The target is a cell wall hydrolase from Rhodospirillales, possibly a single domain of the enzyme.

Target sequence: MKHTAADADTLARTVFGEARGEKREGQTAVAWVIRNRVEMDLGNDGKPDWWGEGIQGVCKKPGQFSCWLKSDRNARIIQAVTIDHPVFRQCLLVADDVLRNAVADPTIGATHYHHHAIKPAWIKGATVTRRIGAHIFSRA

Starting binder: QNNIDPDLFFEEMVEKFGVKDKKLKKELRKALKRFIRALRKKGVPVKMSLFGGLKPKDLVGEAKNLTRQLEALQ

This is the structural model for those sequences.
Amino acid sequence: MKHTAADADTLARTVFGEARGEKREGQTAVAWVIRNRVEMDLGNDGKPDWWGEGIQGVCKKPGQFSCWLKSDRNARIIQAVTIDHPVFRQCLLVADDVLRNAVADPTIGATHYHHHAIKPAWIKGATVTRRIGAHIFSRA
Amino acid sequence: QNNIDPDLFFEEMVEKFGVKDKKLKKELRKALKRFIRALRKKGVPVKMSLFGGLKPKDLVGEAKNLTRQLEALQ
Repeated sequence: MKHTAADADTLARTVFGEARGEKREGQTAVAWVIRNRVEMDLGNDGKPDWWGEGIQGVCKKPGQFSCWLKSDRNARIIQAVTIDHPVFRQCLLVADDVLRNAVADPTIGATHYHHHAIKPAWIKGATVTRRIGAHIFSRA
Repeated sequence: QNNIDPDLFFEEMVEKFGVKDKKLKKELRKALKRFIRALRKKGVPVKMSLFGGLKPKDLVGEAKNLTRQLEALQ
């Protein structure tokens, strides 16, 4: 998909904040959820975007992802991380692969995910597609 | 991983969901503190997205629902 270097960086940081403890497939899955949300907004016929505008808007939508939460005491550390961090470097490669169509969507079109230990109320209106790592992915 | 300040998380929830009612705010703060403690005990990350799509009036009930689920885990 069309994207800037800043978009790739923002996506990588979001994946790092959400999935730095996951294996590559789990990180790829989170990146693909974000991409699926961006592409749903592009298909919207000019109505207000559900997920936010583009990669920046989707990633930074208030309350969506941990690295952008004021309440997360790790958020500043995550936003300051550099390519010297090996896991962040992997998140950059994952973000690049997803944005360039170098890997297929492992989530089967998911737009949501949650930790497998709990079931949020919105899951009743969603179609579960896969579990990848600690997360259950779904279309809603 | 659960390095979340419960009072700041409450304030972010109030801001995101537009919670105005004083009684609802009081109940939400209490419910969220229990919820975050339960997540911490089970090693489950705190995610505001768990409350996605809810109206302000439903936030307390969902926080309690998720807390009950966590407390039921072995």

Every structure and effect we discuss comes from a computer model's assessment of the interface, not from measurement.

## Variant 1: position 4

We begin with Ile4Val, in the binder's opening loop, and the predicted effect is neutral. Valine is one carbon smaller, yet rests against the target's Ser71 and Asp72 just as isoleucine does. The extra carbon seems to add little, and the starting design remains our baseline.

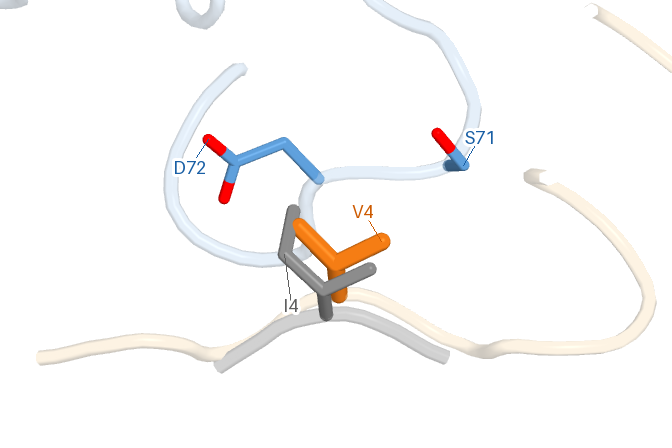
Ile4Val beside the target's Ser71 and Asp72, with the old side chain in gray, the new one in orange and target residues in blue. The close-ups each come from a single predicted structure, whose polar contacts are dashed; the text counts only contacts that most of the models share.

## Variant 2: positions 8 and 12

Leu8Tyr and Glu12Gln, both in the first helix, together rank worse. Tyrosine trades leucine's contact with the target's Ser71 for Leu69 and Asp72, hydrogen bonding to the Asp72 backbone. Glu12 hydrogen bonds to Ser71 and to the backbone of the target's Lys70 and Ser71, whereas glutamine only grazes this loop. The binder's Asn3 and Ile4 lose contacts too. Either substitution could be responsible, and we keep neither.

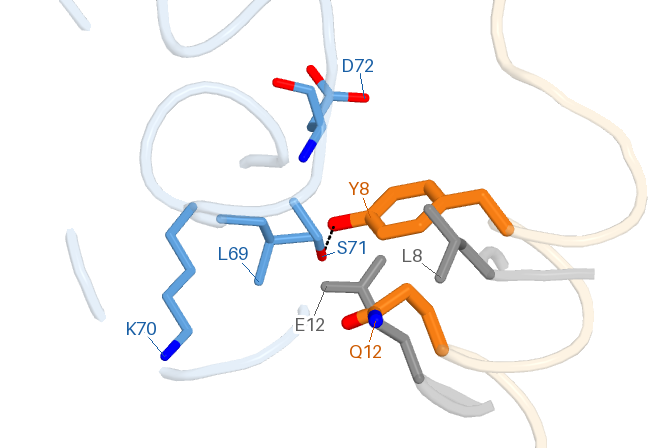
Leu8Tyr and Glu12Gln with target residues Leu69, Lys70, Ser71 and Asp72.

## Variant 3: position 62

Glu62Pro, in the third helix, brings a large predicted loss. Glutamate lies against the target's Ala121 and hydrogen bonds to its backbone, but with proline the model cannot place the binder reliably. Proline lacks the amide hydrogen that helices depend on, so a distorted helix is a plausible cause. The baseline stands.

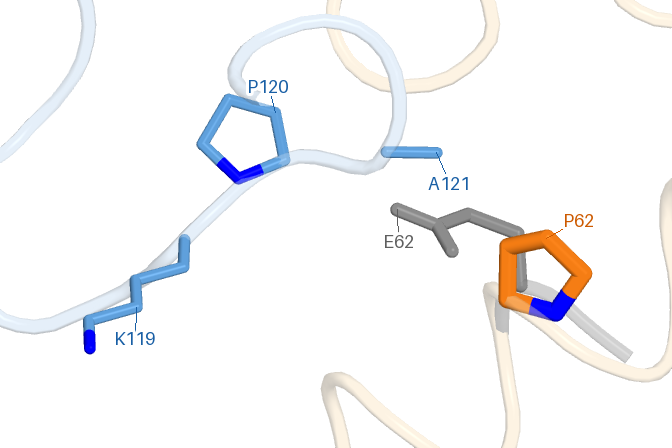
Glu62Pro near target residues Lys119, Pro120 and Ala121.

## Variant 4: positions 50 and 52

With Leu50Asn and Gly52Glu, in the loop before the third helix, the binder is predicted to bind more tightly. Asparagine keeps leucine's contact with the target's Pro120 but gives up Ile118. Where glycine merely brushes the target's Trp122, glutamate reaches His112 and forms a hydrogen bond. The binder's Met48 also gains a backbone hydrogen bond to the target's Ser66.

These polar links may hold the loop more firmly, although we cannot divide the credit between the substitutions. Both enter the baseline.

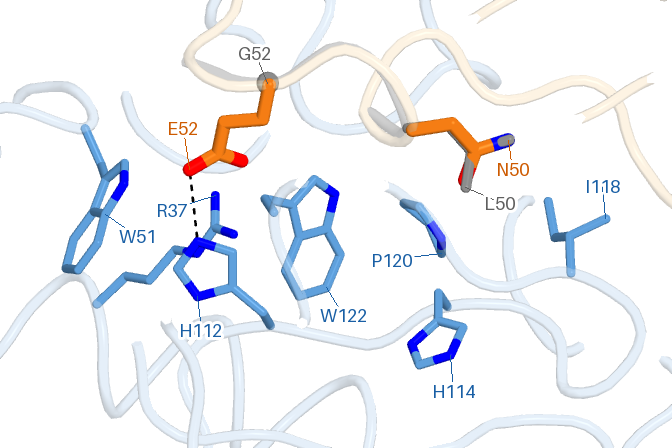
Leu50Asn and Gly52Glu among target residues Arg37, Trp51, His112, His114, Ile118, Pro120 and Trp122.

## Variant 5: positions 69 and 73

Gln69Trp in the third helix and Leu73Trp just beyond it rank far worse. In the baseline, Gln69 lies along the target's Lys119 and hydrogen bonds to its backbone, while Leu73 touches the target's Ala117. The variant has no dependable modelled arrangement, so we have no new contacts to inspect. Two bulky rings may be more than this edge can accommodate. We drop both.

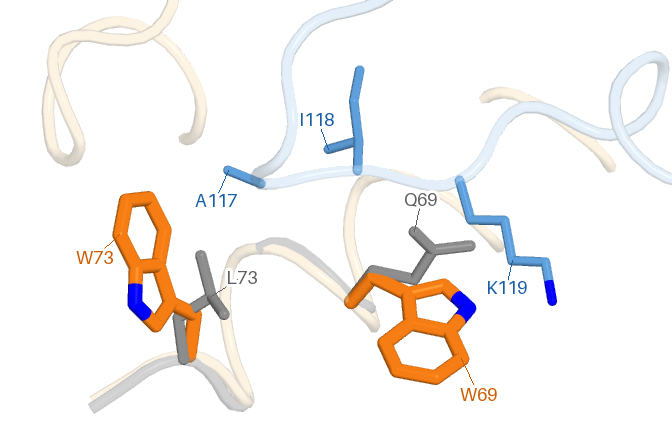
Gln69Trp and Leu73Trp, laid onto the earlier design's pose, beside target residues Ala117, Ile118 and Lys119.

## Variant 6: position 12

For Glu12Ala alone, the predicted effect is negative. Alanine still touches the target's Leu69, but cannot make glutamate's hydrogen bonds to Lys70 and Ser71. The binder's Asn3 also loses its hold on the target's Arg73, and new contacts from binder residues Lys47 and Glu52 do not compensate.

Recall that glutamine loses these hydrogen bonds too. A carboxylate is well suited to accepting bonds from backbone amides and a serine hydroxyl, and probably anchors this end of the binder. Glu12 stays.

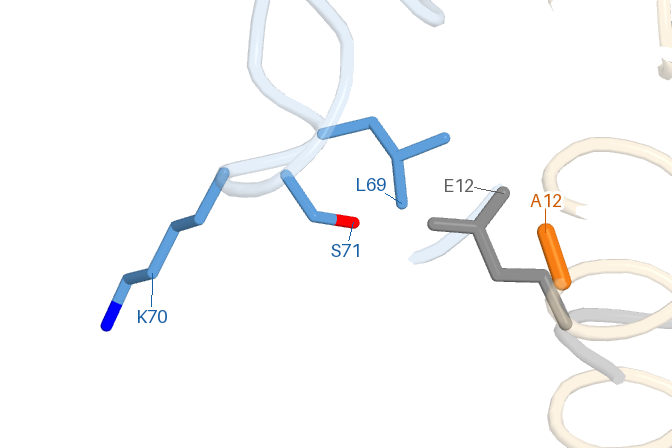
Glu12Ala facing target residues Leu69, Lys70 and Ser71.

## Variant 7: position 16

Lys16Ile, in the first helix, gives a predicted gain. Lysine hydrogen bonds to the backbone of the target's Pro62 and touches Gly63, while isoleucine sits against Pro62 itself. Meanwhile, the binder's Ser49 gains a backbone-to-backbone hydrogen bond with Gly63.

A compact nonpolar side chain may suit the proline ring better than a flexible, charged one, which is costly to strip of water. We carry Ile16 forward.

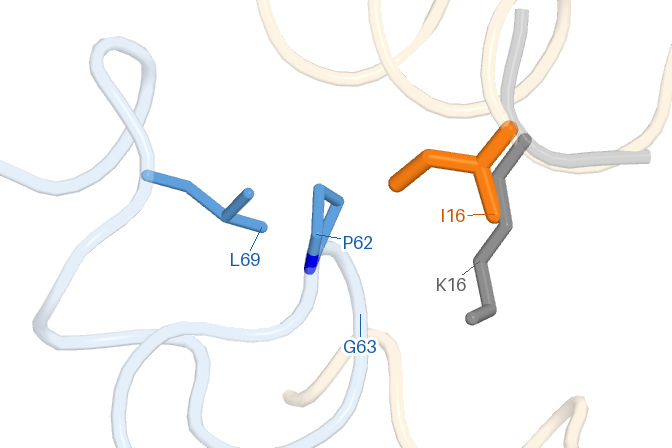
Lys16Ile with target residues Pro62, Gly63 and Leu69.

## Variant 8: positions 4, 57 and 65

Ile4Met, Lys57Ala and Asn65Asp leave the ranking essentially unchanged. Methionine meets the target's Ser71 and Asp72 as isoleucine does. In the third helix, position 57 has no lasting contact with either side chain, and aspartate loses only asparagine's faint touch on the target's Lys119. We keep the baseline.

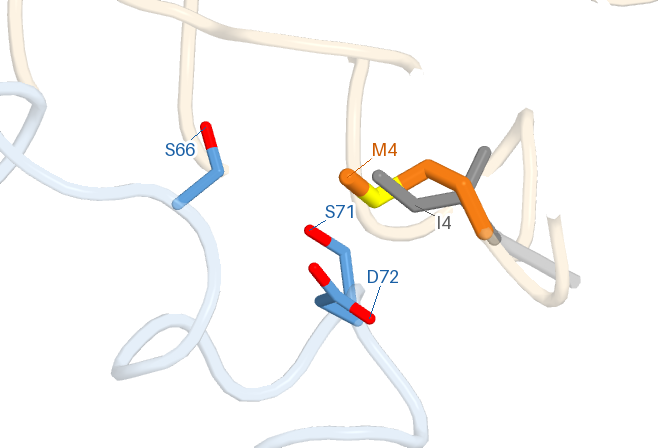
Ile4Met beside target residues Ser66, Ser71 and Asp72.

## Variant 9: positions 4 and 58

Pairing Ile4Met with Asp58Gln has a neutral predicted effect. Methionine again preserves the contacts with the target's Ser71 and Asp72. Position 58, in the third helix, does not engage the target as aspartate or glutamine, so its charge seems unimportant. The pair is not adopted.

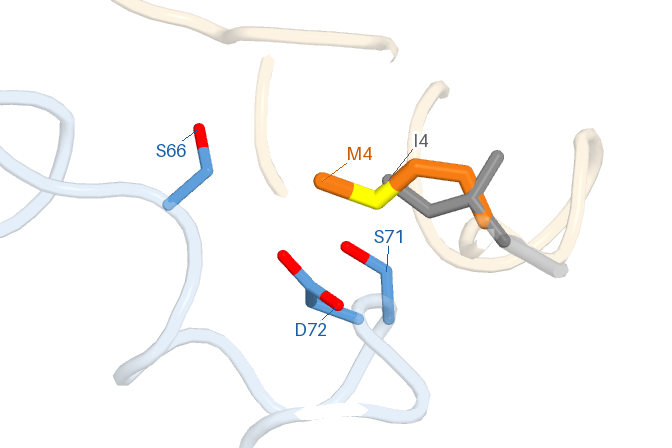
Ile4Met, in this variant, with target residues Ser66, Ser71 and Asp72.

## Variant 10: positions 3, 54 and 62

Asn3His, Leu54Ala and Glu62Ala rank level with the baseline. In the opening loop, histidine retains asparagine's contact and backbone hydrogen bond with the target's Arg73. Loop position 54 makes no lasting contact either way. Ala62 gives up glutamate's interactions with the target's Ala121, at no evident net cost.

That suggests the earlier trouble at position 62 comes from proline itself more than from losing glutamate. The baseline is unchanged.

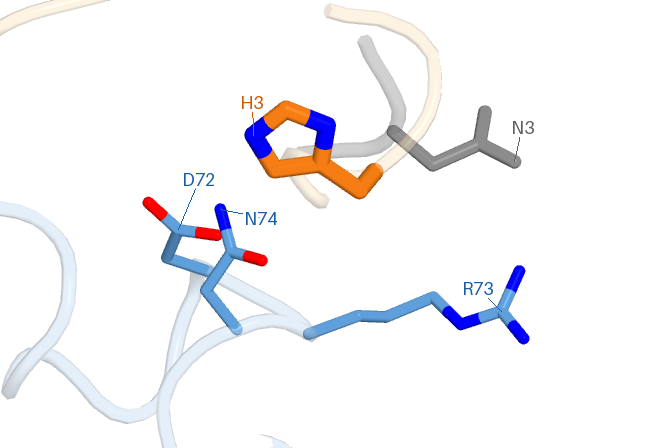
Asn3His next to target residues Asp72, Arg73 and Asn74.

## Variant 11: positions 4 and 14

We see no appreciable predicted change from Ile4Met with Val14Ala. Position 4 keeps its target partners, Ser71 and Asp72. Position 14, in the first helix, stays out of the interface at either size. Neither substitution goes forward.

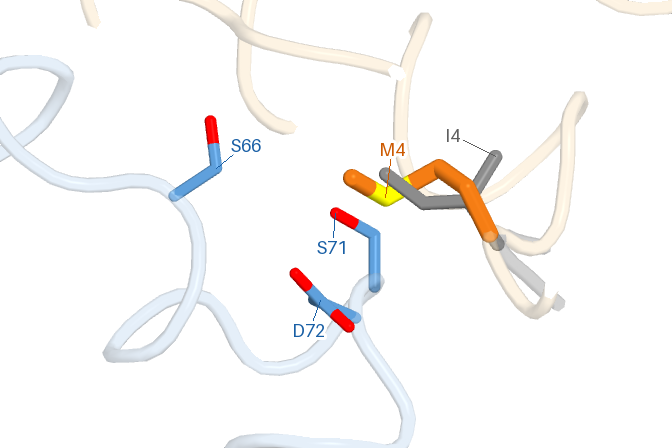
Ile4Met shown against target residues Ser66, Ser71 and Asp72.

## Variant 12: positions 4, 26 and 58

The predicted effect of Ile4Met, Lys26Arg and Asp58Gln is neutral as well. Methionine keeps the familiar contacts. Arginine preserves the positive charge at position 26 in the second helix, and neither that position nor 58 holds onto the target, before or after. Our baseline stays.

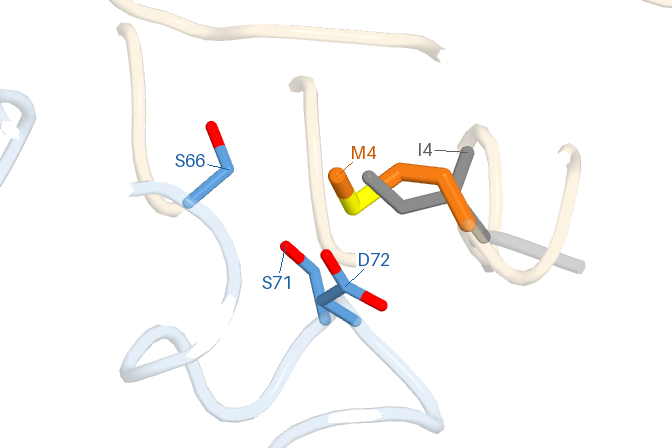
Ile4Met and the nearby target residues Ser66, Ser71 and Asp72.

## Variant 13: positions 39, 58 and 70

Leu39Met, Asp58Gln and Leu70Ile together rank better. From the second helix, methionine reaches the target's Ile118, with which leucine has no stable contact. In the third helix, Ile70 only skims the target's Ala117 and Ile118, where Leu70 rests against Ile118. Gln58 remains off the interface. The binder's Val44 gains contact with Ala117, while its Asn50 leaves Pro120 and its Glu52 loses a salt bridge to the target's Arg37.

Asp58Gln appears in two neutral variants, so the gain more likely reflects nonpolar repacking around Ile118, though no variant isolates it. All three join the baseline.

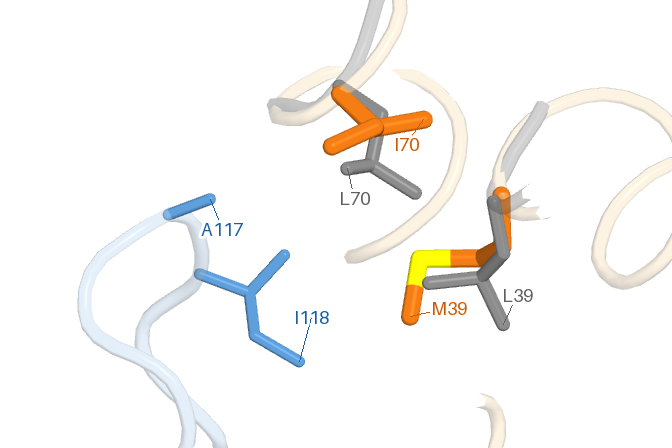
Leu39Met and Leu70Ile around target residues Ala117 and Ile118.

## Variant 14: positions 4, 9 and 45

With Ile4Leu, Phe9His and Pro45Glu, the binder is predicted to bind more weakly. Leucine keeps the target's Asp72 but loses Ser71. In the first helix, histidine replaces phenylalanine's packing against Ser71 with a hydrogen bond. In the middle loop, glutamate scarcely reaches the target's His115, against which proline nestles.

The binder's Met39, Val44 and Met48 also lose interactions, although others appear. Removing a rigid proline may unsettle the loop, but any of the three substitutions could contribute. We discard them.

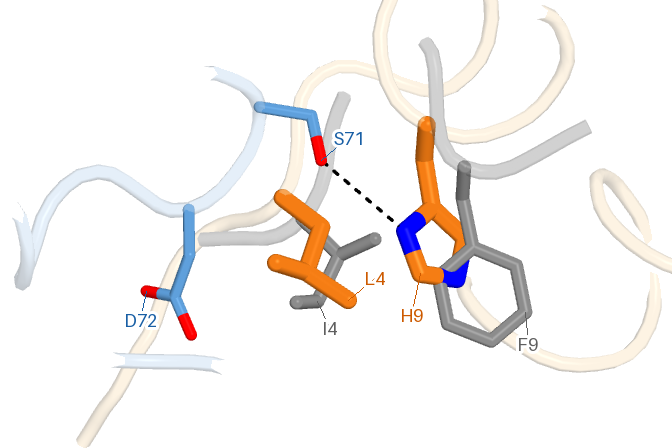
Ile4Leu and Phe9His by target residues Ser71 and Asp72.

## Variant 15: position 3

Asn3Trp makes no real difference to the ranking. Like asparagine, tryptophan lies against the target's Arg73 and keeps the backbone-to-backbone hydrogen bond. That bond needs no particular side chain, which may explain why histidine also fits. We retain Asn3.

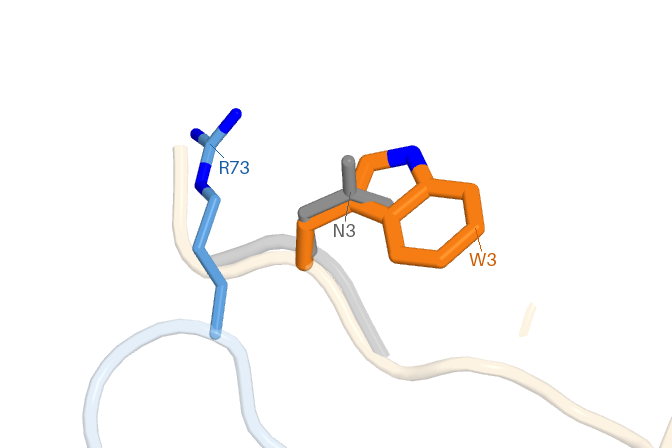
Asn3Trp alongside the target's Arg73.

## Variant 16: positions 66 and 73

Leu66Val in the third helix, combined with Leu73Met in the tail, produces a predicted loss. Valine settles against the target's Ile118, where leucine only brushes Ile118, Lys119 and Pro120. Methionine firms up a marginal contact with the target's Ala117, but the binder's Gln69 stops lying against Lys119.

The contacts do not readily explain this result, though valine's weaker preference for helices may play a part. Neither substitution is kept.

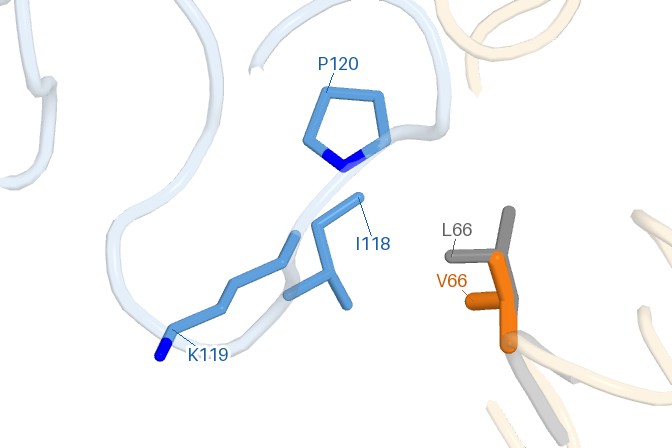
Leu66Val facing target residues Ile118, Lys119 and Pro120.

## The resulting design

The best design overall is variant 13, which carries Lys16Ile, Leu39Met, Leu50Asn, Gly52Glu, Asp58Gln and Leu70Ile. It ranks far better than the starting binder, and its interface is predicted with confidence.

Final binder: QNNIDPDLFFEEMVEIFGVKDKKLKKELRKALKRFIRAMRKKGVPVKMSNFEGLKPKQLVGEAKNLTRQIEALQ

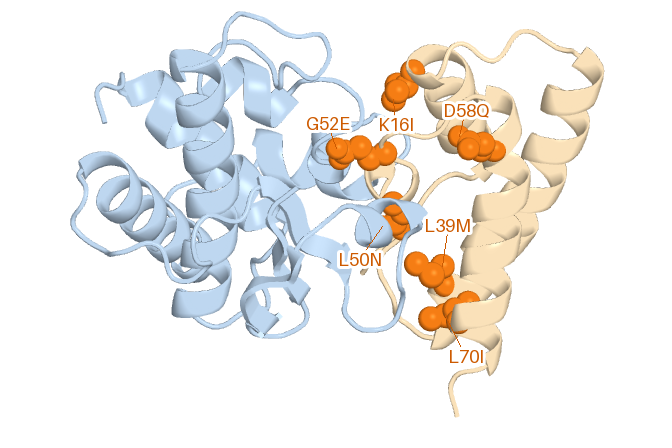
The whole final complex, with the target in pale blue, the binder in pale orange and the side chains that differ from the start as orange spheres.

So what does this target want? At its Lys70–Ser71 loop, the predictions favor glutamate at binder position 12, and against its Pro62 they favor isoleucine over lysine at position 16. These are our clearest lessons, because single substitutions test them.

With evidence only from combinations, the predictions also favor Asn50 with Glu52, the latter hydrogen bonding to the target's His112, and nonpolar Met39 with Ile70 near the target's Ile118. The binder's middle loop carries much of the remaining modelled interface: Val44 and Pro45 meet the target's His115, Lys47 forms a salt bridge with Glu18, and the backbone of Met48 and Ser49 bonds to Gly63, Ser66 and Trp122. Binder Gln69 adds a hydrogen bond to the target's Lys119 backbone.

Binder position 3 accepts varied side chains, position 4 accepts valine or methionine, and changes away from the interface appear to do little. The predictions argue against removing the Glu12 carboxylate, putting proline at 62, placing tryptophans at both 69 and 73, or combining Val66 with Met73. They also disfavor the combination that replaces Ile4, Phe9 and Pro45, even though it adds hydrogen bonds.